The surface covered by the binder lay across several strands of the target, a secreted protein, and the loops beside them. The strands presented small aliphatic side chains among a number of arginines, while the loops contributed a tryptophan and two histidines. The binder was a nanobody (VHH) of 120 residues. All structures and outcomes described here were computed by structure prediction, and none was measured.

Target sequence: MLRYVLIPFLGLAGPFAAHAADPVIEQATAEPSGDTWRFSVTISHPDTGWEHYADGWRVLDMAGNELGLRVLAHPHVNEQPFTRSLAGVRLPAGTTQVQIQARCNLDGWAATTTVIDLH

Starting nanobody: QLQLVESGGGLVQPGGSLRLSCEASGFTLSDYDVAWYRQAPGKQRELVAFITRSGIIHYADSVKGRFTISRDNAKNTVYLQMNSLRPEDTAIYYCAKFDEYNGGNDDDYWGKGTPVTVSS

The two are predicted to dock like this:
Amino acid sequence: MLRYVLIPFLGLAGPFAAHAADPVIEQATAEPSGDTWRFSVTISHPDTGWEHYADGWRVLDMAGNELGLRVLAHPHVNEQPFTRSLAGVRLPAGTTQVQIQARCNLDGWAATTTVIDLH
Amino acid sequence: QLQLVESGGGLVQPGGSLRLSCEASGFTLSDYDVAWYRQAPGKQRELVAFITRSGIIHYADSVKGRFTISRDNAKNTVYLQMNSLRPEDTAIYYCAKFDEYNGGNDDDYWGKGTPVTVSS
Repeated sequence: MLRYVLIPFLGLAGPFAAHAADPVIEQATAEPSGDTWRFSVTISHPDTGWEHYADGWRVLDMAGNELGLRVLAHPHVNEQPFTRSLAGVRLPAGTTQVQIQARCNLDGWAATTTVIDLH
Repeated sequence: QLQLVESGGGLVQPGGSLRLSCEASGFTLSDYDVAWYRQAPGKQRELVAFITRSGIIHYADSVKGRFTISRDNAKNTVYLQMNSLRPEDTAIYYCAKFDEYNGGNDDDYWGKGTPVTVSS
């Protein structure tokens, strides 16, 4: 009597993508300018080129609504960390805090944000 | 004083073509990196095409092979030739200049955009 052994299919969960590190916000500041605000954000990210680079950051209210978007136009492979500014951001009256969230083109928006107190 | 003015947008059927223009005044556009971005309703603004001041070009994967960015320095203008248009190309198209090589201060400038609608 022949005995056969079924080799069970070893289902791997999908490949473990080592997520490229989210862009890191090294410093973020805000200054009022007339009836709008200017934000300056220093970020770092292990940019490799057009396939994977930090491509933006945004100002959110504390409910997560976007108040402003700063586009990062191209890769910065060798120029890390770097600082960019966004002027003309309108904040609702009485706003005391905002969040900054960075993005890379491959992984999307970072999982965490950085809070800025506007006092 | 400084202006970037986009033009050439409009309504076009799928498979059609449009040529967008980005004309600069008040400065010499060939001194800057220039890009076309687009934003559809409810979506994030996304890169379409990028040309450096030295003429190095990059396209988003979604438009590669269909769109061509070019410069005409005599007219102080950058173009986006859009062929084989699809409904998903429907968006407001923005031209922007960048000075990422000089320390990245607030020298970025965006035009007001030109709408493109691709539908039958």

Residues are numbered sequentially along each chain, not by an antibody scheme. In the starting model, nanobody residues L47, F50 and H58 gathered around target W50, with F50 also reaching target A73 and H74. Framework residues Y37 and W110 rested on target V71, and Q44 met target R103 and W109. From CDR3, F98 touched target A73, while E100, D106 and D108 formed salt bridges with target R84, R38 and R70, respectively. Each step made one mutation in the parent sequence, meaning the best nanobody up to that point.

The first step, D108Q, was predicted to stabilize the complex greatly. The aspartate in CDR3 had paired with the charge of target R70; the glutamine hydrogen-bonded to that arginine and also lay against it. Nearby, nanobody F98 gained a contact with target V71. Glutamine is one carbon longer and can both donate and accept hydrogen bonds, which may have suited this site better than a negative charge. The mutation entered the parent sequence.

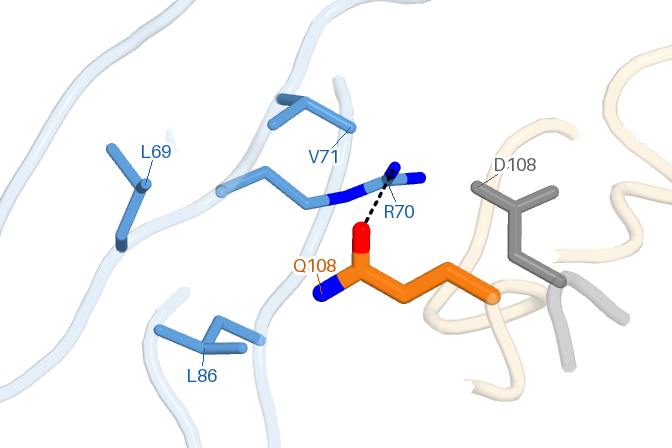
D108Q beside target L69, R70, V71 and L86, with the old side chain in gray, the new one in orange and target residues in blue. Only one of the repeated predictions is pictured each time, with dashes for its possible hydrogen bonds; some don't hold up in repeat predictions, and the text doesn't count them.

N105S, also in CDR3, left predicted affinity about where it was and was not kept. The asparagine had only grazed target R38 and S85, and the serine made equally faint contact with R70 and S85. One small polar residue apparently served as well as another at this margin of the interface.

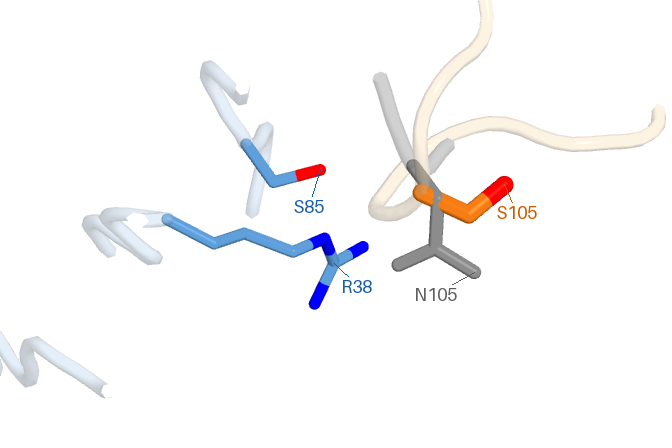
N105S with target R38 and S85.

E100S gave a poorer predicted binder. The CDR3 glutamate had leaned on target H74, hydrogen-bonded to it and formed a salt bridge with target R84, whereas the much shorter serine scarcely reached R84. These losses accompanied the decline, although a single substitution could not establish that they caused it. The parent sequence retained glutamate.

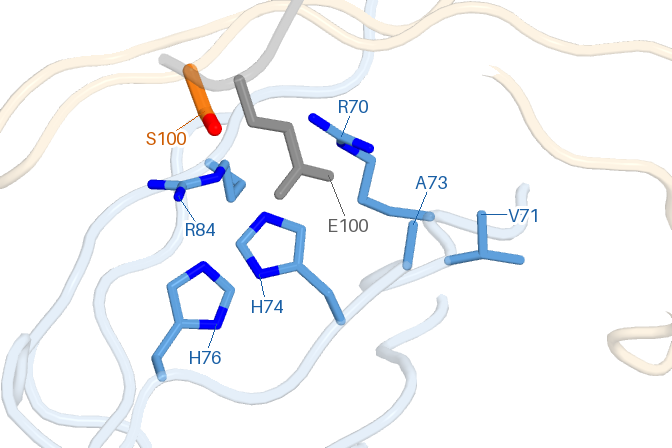
E100S among target residues including H74, H76 and R84.

In CDR2, H58A was predicted to be very harmful and was discarded. Alanine still touched target W50, as histidine had, but the nanobody shifted on the target. Its L47 left target W50, F50 left H74, and Q108 stopped resting on R70. New contacts, from nanobody Y37 to target L69, I56 to W50 and the E100 backbone to R70, did not compensate. The histidine ring may have helped set the orientation of the whole binder in a way a methyl group could not.

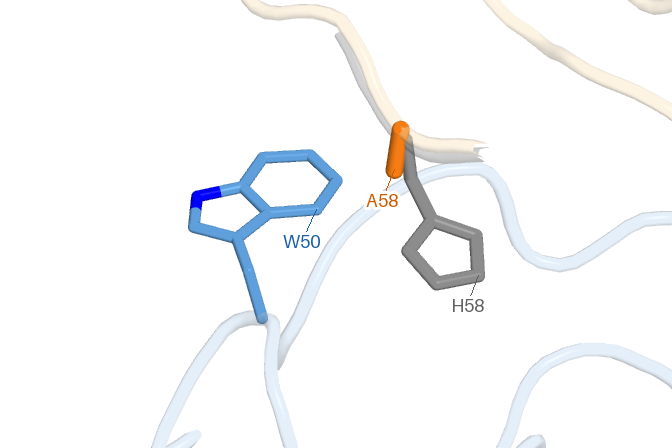
H58A next to target W50, with the old binder superimposed on the new pose.

The next step, Y101H, was predicted to be harmless but brought no gain, so tyrosine stayed. Neither ring held a persistent contact with the target, which is consistent with a CDR3 side chain that contributed little to recognition.

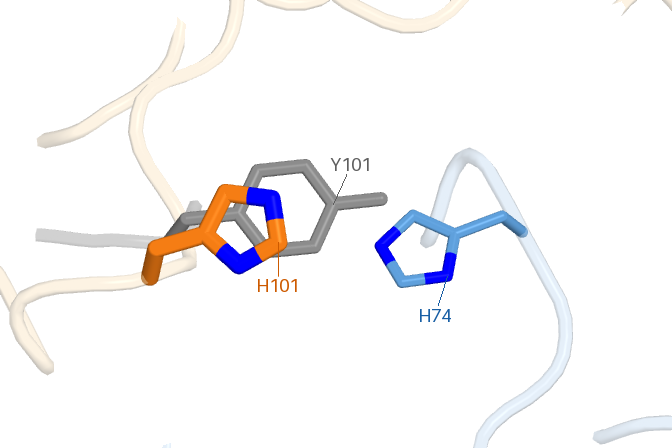
Y101H with target H74.

With H58Y, predicted affinity was lower than that of the parent sequence. Tyrosine lay against target W50 just as histidine had, so the contacts do not explain the difference. Taken with the larger penalty for alanine, the result suggested that a ring was useful here and that the smaller imidazole fitted better than a phenol. Histidine was retained.

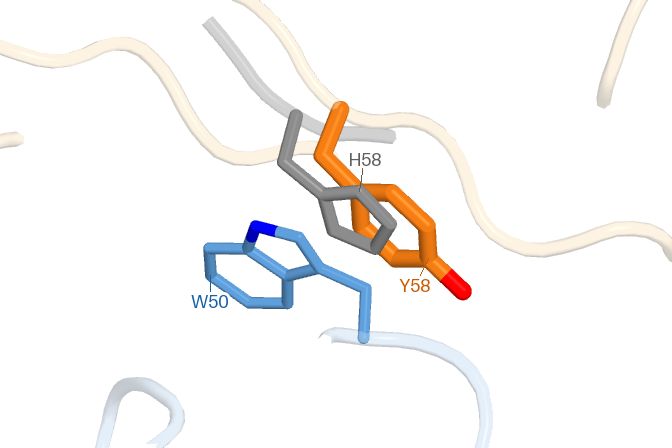
H58Y next to target W50.

E100M made no appreciable difference to the predicted stability of the complex and was not adopted. Methionine gave up the glutamate's interactions with target H74 and R84 and formed no lasting ones of its own. Those interactions therefore seemed dispensable, and their loss alone could not account for the earlier result with serine. A longer side chain might have mattered to the shape of the loop itself.

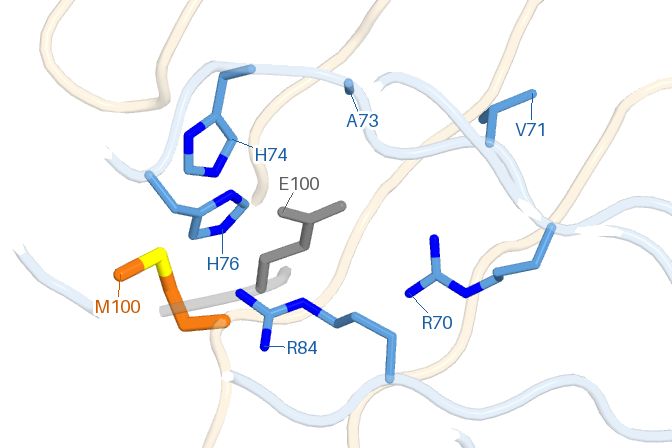
E100M among target residues including H74, H76 and R84.

D106T was expected to make a stronger binder. In the parent sequence, this CDR3 aspartate bonded through its backbone to target S85, and its initial salt bridge was no longer evident. Threonine settled against target R84, and its neighbours engaged as well: nanobody D107 hydrogen-bonded to target S85 through both backbone and side chain, and Q108 gained contact with target L86. As a beta-branched residue, threonine favors an extended backbone and may have aligned this segment with the target strand. It was carried forward alongside D108Q.

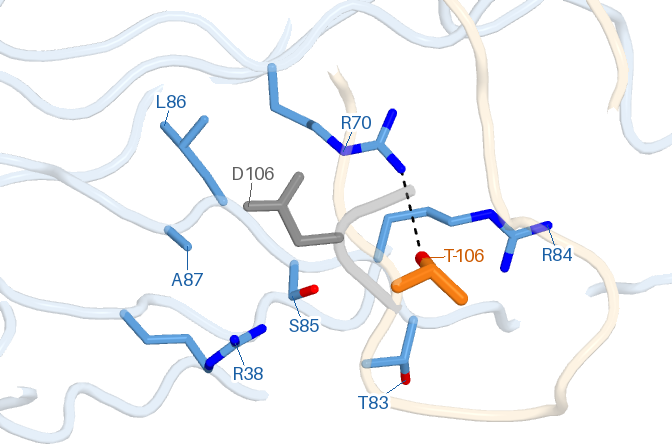
D106T with target R38, R70 and the stretch from T83 to A87.

Q108N was predicted to destabilize the complex severely. By now the glutamine hydrogen-bonded to the backbone of target L69 and V71 while lying against R70 and L86. Asparagine, which bears the same amide on a shorter arm, maintained none of these contacts. The nanobody moved, gaining a bond from its D99 backbone to target R70 but separating L47 from target W50, T106 from R84, and D107 from its salt-bridge partner R38. The amide probably needed the full reach of glutamine, which was kept.

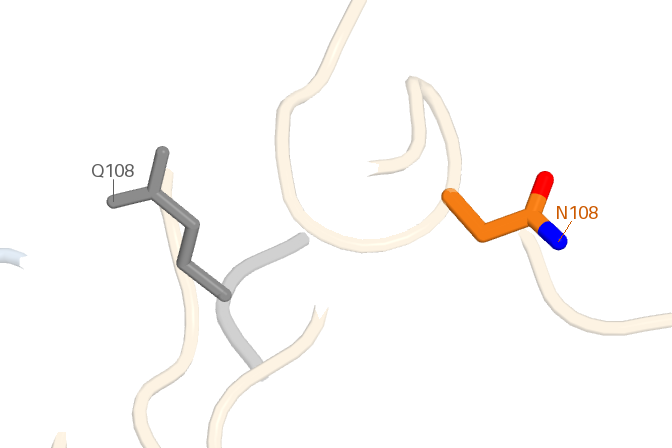
Q108N, with the old binder superimposed on the new pose and no target residue near enough to draw.

A much poorer predicted binder also resulted from F50R in CDR2, and it was set aside. Phenylalanine had spanned target W50, A73 and H74. Arginine preserved the contacts with W50 and H74 but missed A73, and the backbone bond from nanobody D107 to target S85 disappeared. A flexible, charged side chain was plausibly a poor substitute for a flat nonpolar ring on this patch, particularly on a target surface already rich in arginine.

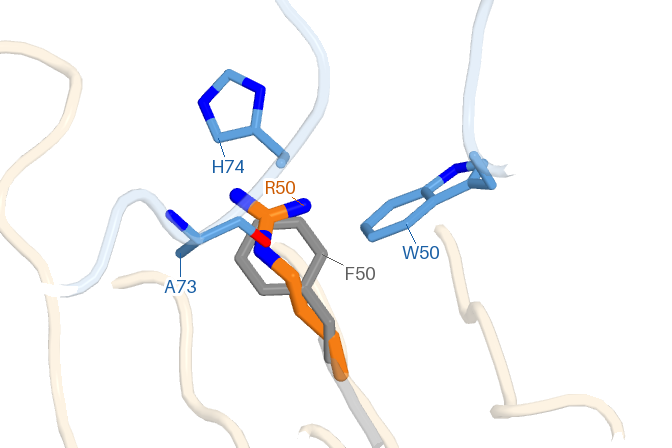
F50R with target W50, A73 and H74.

Predicted affinity was far lower with Q108L, so the parent sequence again stood. Leucine found no stable contact in the site that glutamine had occupied. The binder shifted and, as with asparagine, lost the contacts of L47, T106 and D107 with target W50, R84 and R38. Instead, the backbones of nanobody E100 and Y101 bonded to target R70, and Y101 met R84. Nonpolar bulk apparently could not replace an amide placed within reach of the target backbone.

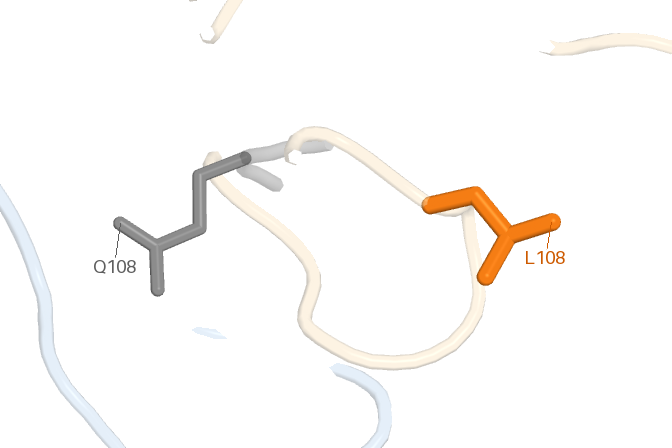
Q108L, with the old binder overlaid on the new pose and no target residue close enough to show.

The D107L mutation was predicted to be strongly destabilizing and was rejected. This CDR3 aspartate had combined a salt bridge to target R38 with hydrogen bonds to S85. Leucine lay against target G68 and L69 instead, in an altered pose. On either side of it, nanobody T106 lost target R84, and Q108 lost both L86 and its bond to the L69 backbone. The polar interactions of the aspartate seemed to hold the surrounding segment in register.

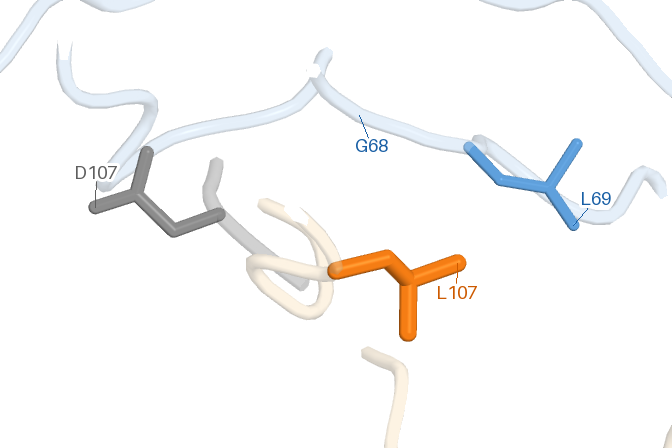
D107L near target G68 and L69, with the old binder superimposed on the new pose.

T52S, in CDR2, was predicted to be helpful and joined the parent sequence. Neither threonine nor serine made sustained contact with the target, so the contacts offer no explanation. Removing a methyl group may have eased the local conformation of the loop near nanobody F50, but that is conjecture.

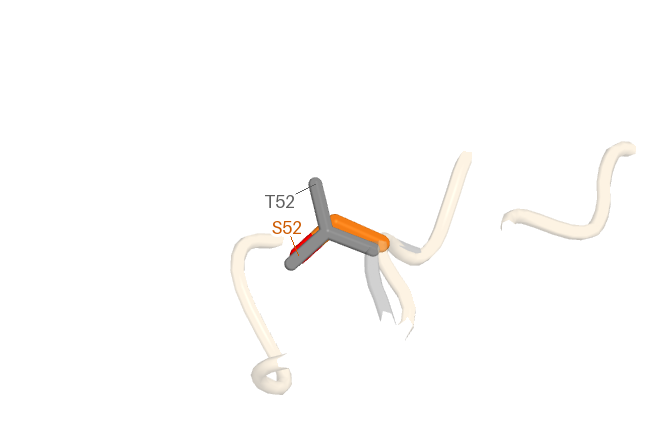
T52S, with no target residue near enough to draw.

The E100Y variant was expected to bind about as well as the parent sequence and did not replace it. Glutamate had been hydrogen-bonded to target H74 and H76 and paired with R84. Tyrosine had no consistent partner, and nanobody Q44 ceased to rest on target W109. As with methionine, a large uncharged residue was tolerated despite the loss of an attractive-looking polar network.

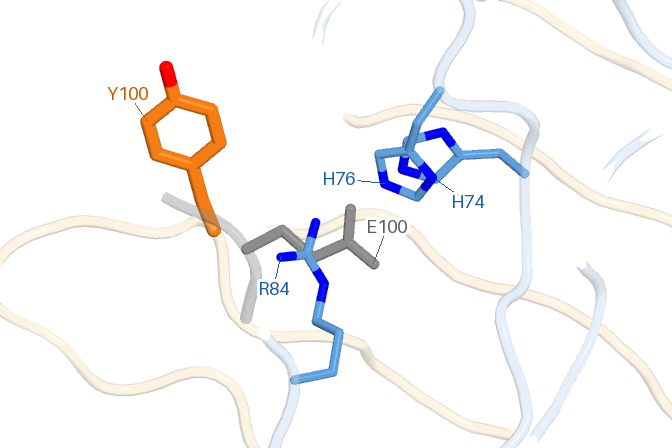
E100Y with target H74, H76 and R84.

F98Y, by contrast, was expected to give a much weaker binder, and phenylalanine was kept. The CDR3 ring still covered target V71 and A73, and the backbone of nanobody E100 gained a bond to target R84. However, nanobody Q108 lost its bond to the target L69 backbone and its contact with L86. The added hydroxyl may have been hard to accommodate at this nonpolar site, with the disturbance passing to the other end of the loop.

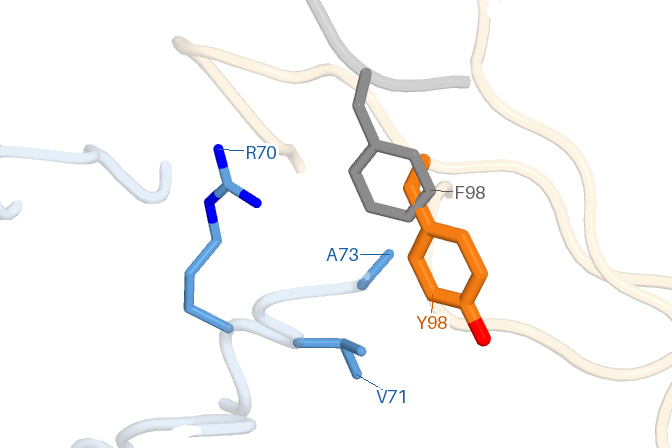
F98Y with target R70, V71 and A73.

T106Y was predicted to be neutral, leaving the parent sequence unchanged. Like threonine, tyrosine lay against target R84 and bonded through its backbone to R70. It held target S85 by a backbone-to-backbone bond, while nanobody D107 lost its own backbone bond to S85 and Q108 lost contact with target L86. Beta branching was thus not essential, and contact with R84, shared by both residues but not by aspartate, may have been the more relevant feature.

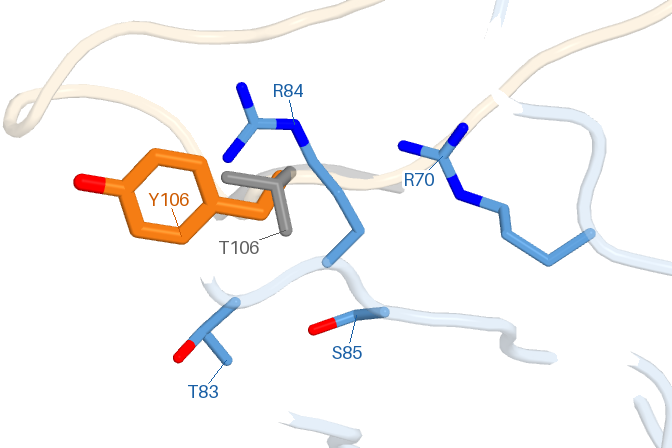
T106Y with target R70, T83, R84 and S85.

The best design overall was T52S+D106T+D108Q. It was a far better predicted binder than the starting nanobody, and its interface was modelled with confidence.

Final nanobody: QLQLVESGGGLVQPGGSLRLSCEASGFTLSDYDVAWYRQAPGKQRELVAFISRSGIIHYADSVKGRFTISRDNAKNTVYLQMNSLRPEDTAIYYCAKFDEYNGGNTDQYWGKGTPVTVSS

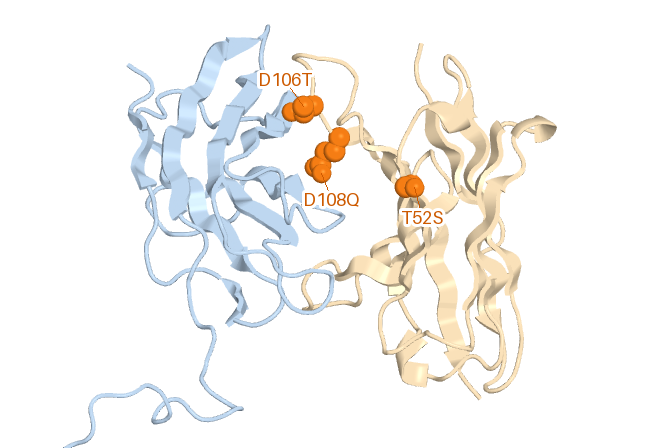
The whole final complex, with the target in pale blue, the nanobody in pale orange and the side chains that differ from the start as orange spheres.

Taken together, the predictions favored a binder that met the target strands with a precisely placed polar segment of CDR3. Nanobody position 108 called for glutamine, long enough to bond to the backbone of target L69 and V71; aspartate, asparagine and leucine all fared far worse. At 107, an aspartate facing target R38 and S85 was much preferred to leucine, and 106 accepted threonine or tyrosine against target R84.

The predictions also favored closely fitted rings on the adjoining patch: phenylalanine at nanobody position 98 over target V71 and A73, phenylalanine at 50 across target W50, A73 and H74, and histidine at 58 beside W50. An added hydroxyl at 98, arginine at 50, and alanine or tyrosine at 58 were changes to avoid. Framework residues Y37, Q44, L47 and W110 completed the interface but were not varied. Elsewhere in the nanobody, serine was preferred to threonine at 52, positions 101 and 105 tolerated the substitutions tried, and 100 accepted glutamate, methionine or tyrosine but not serine. Despite the many arginines on this target, an opposing charge was not always needed, and side-chain reach and shape appeared to count for at least as much.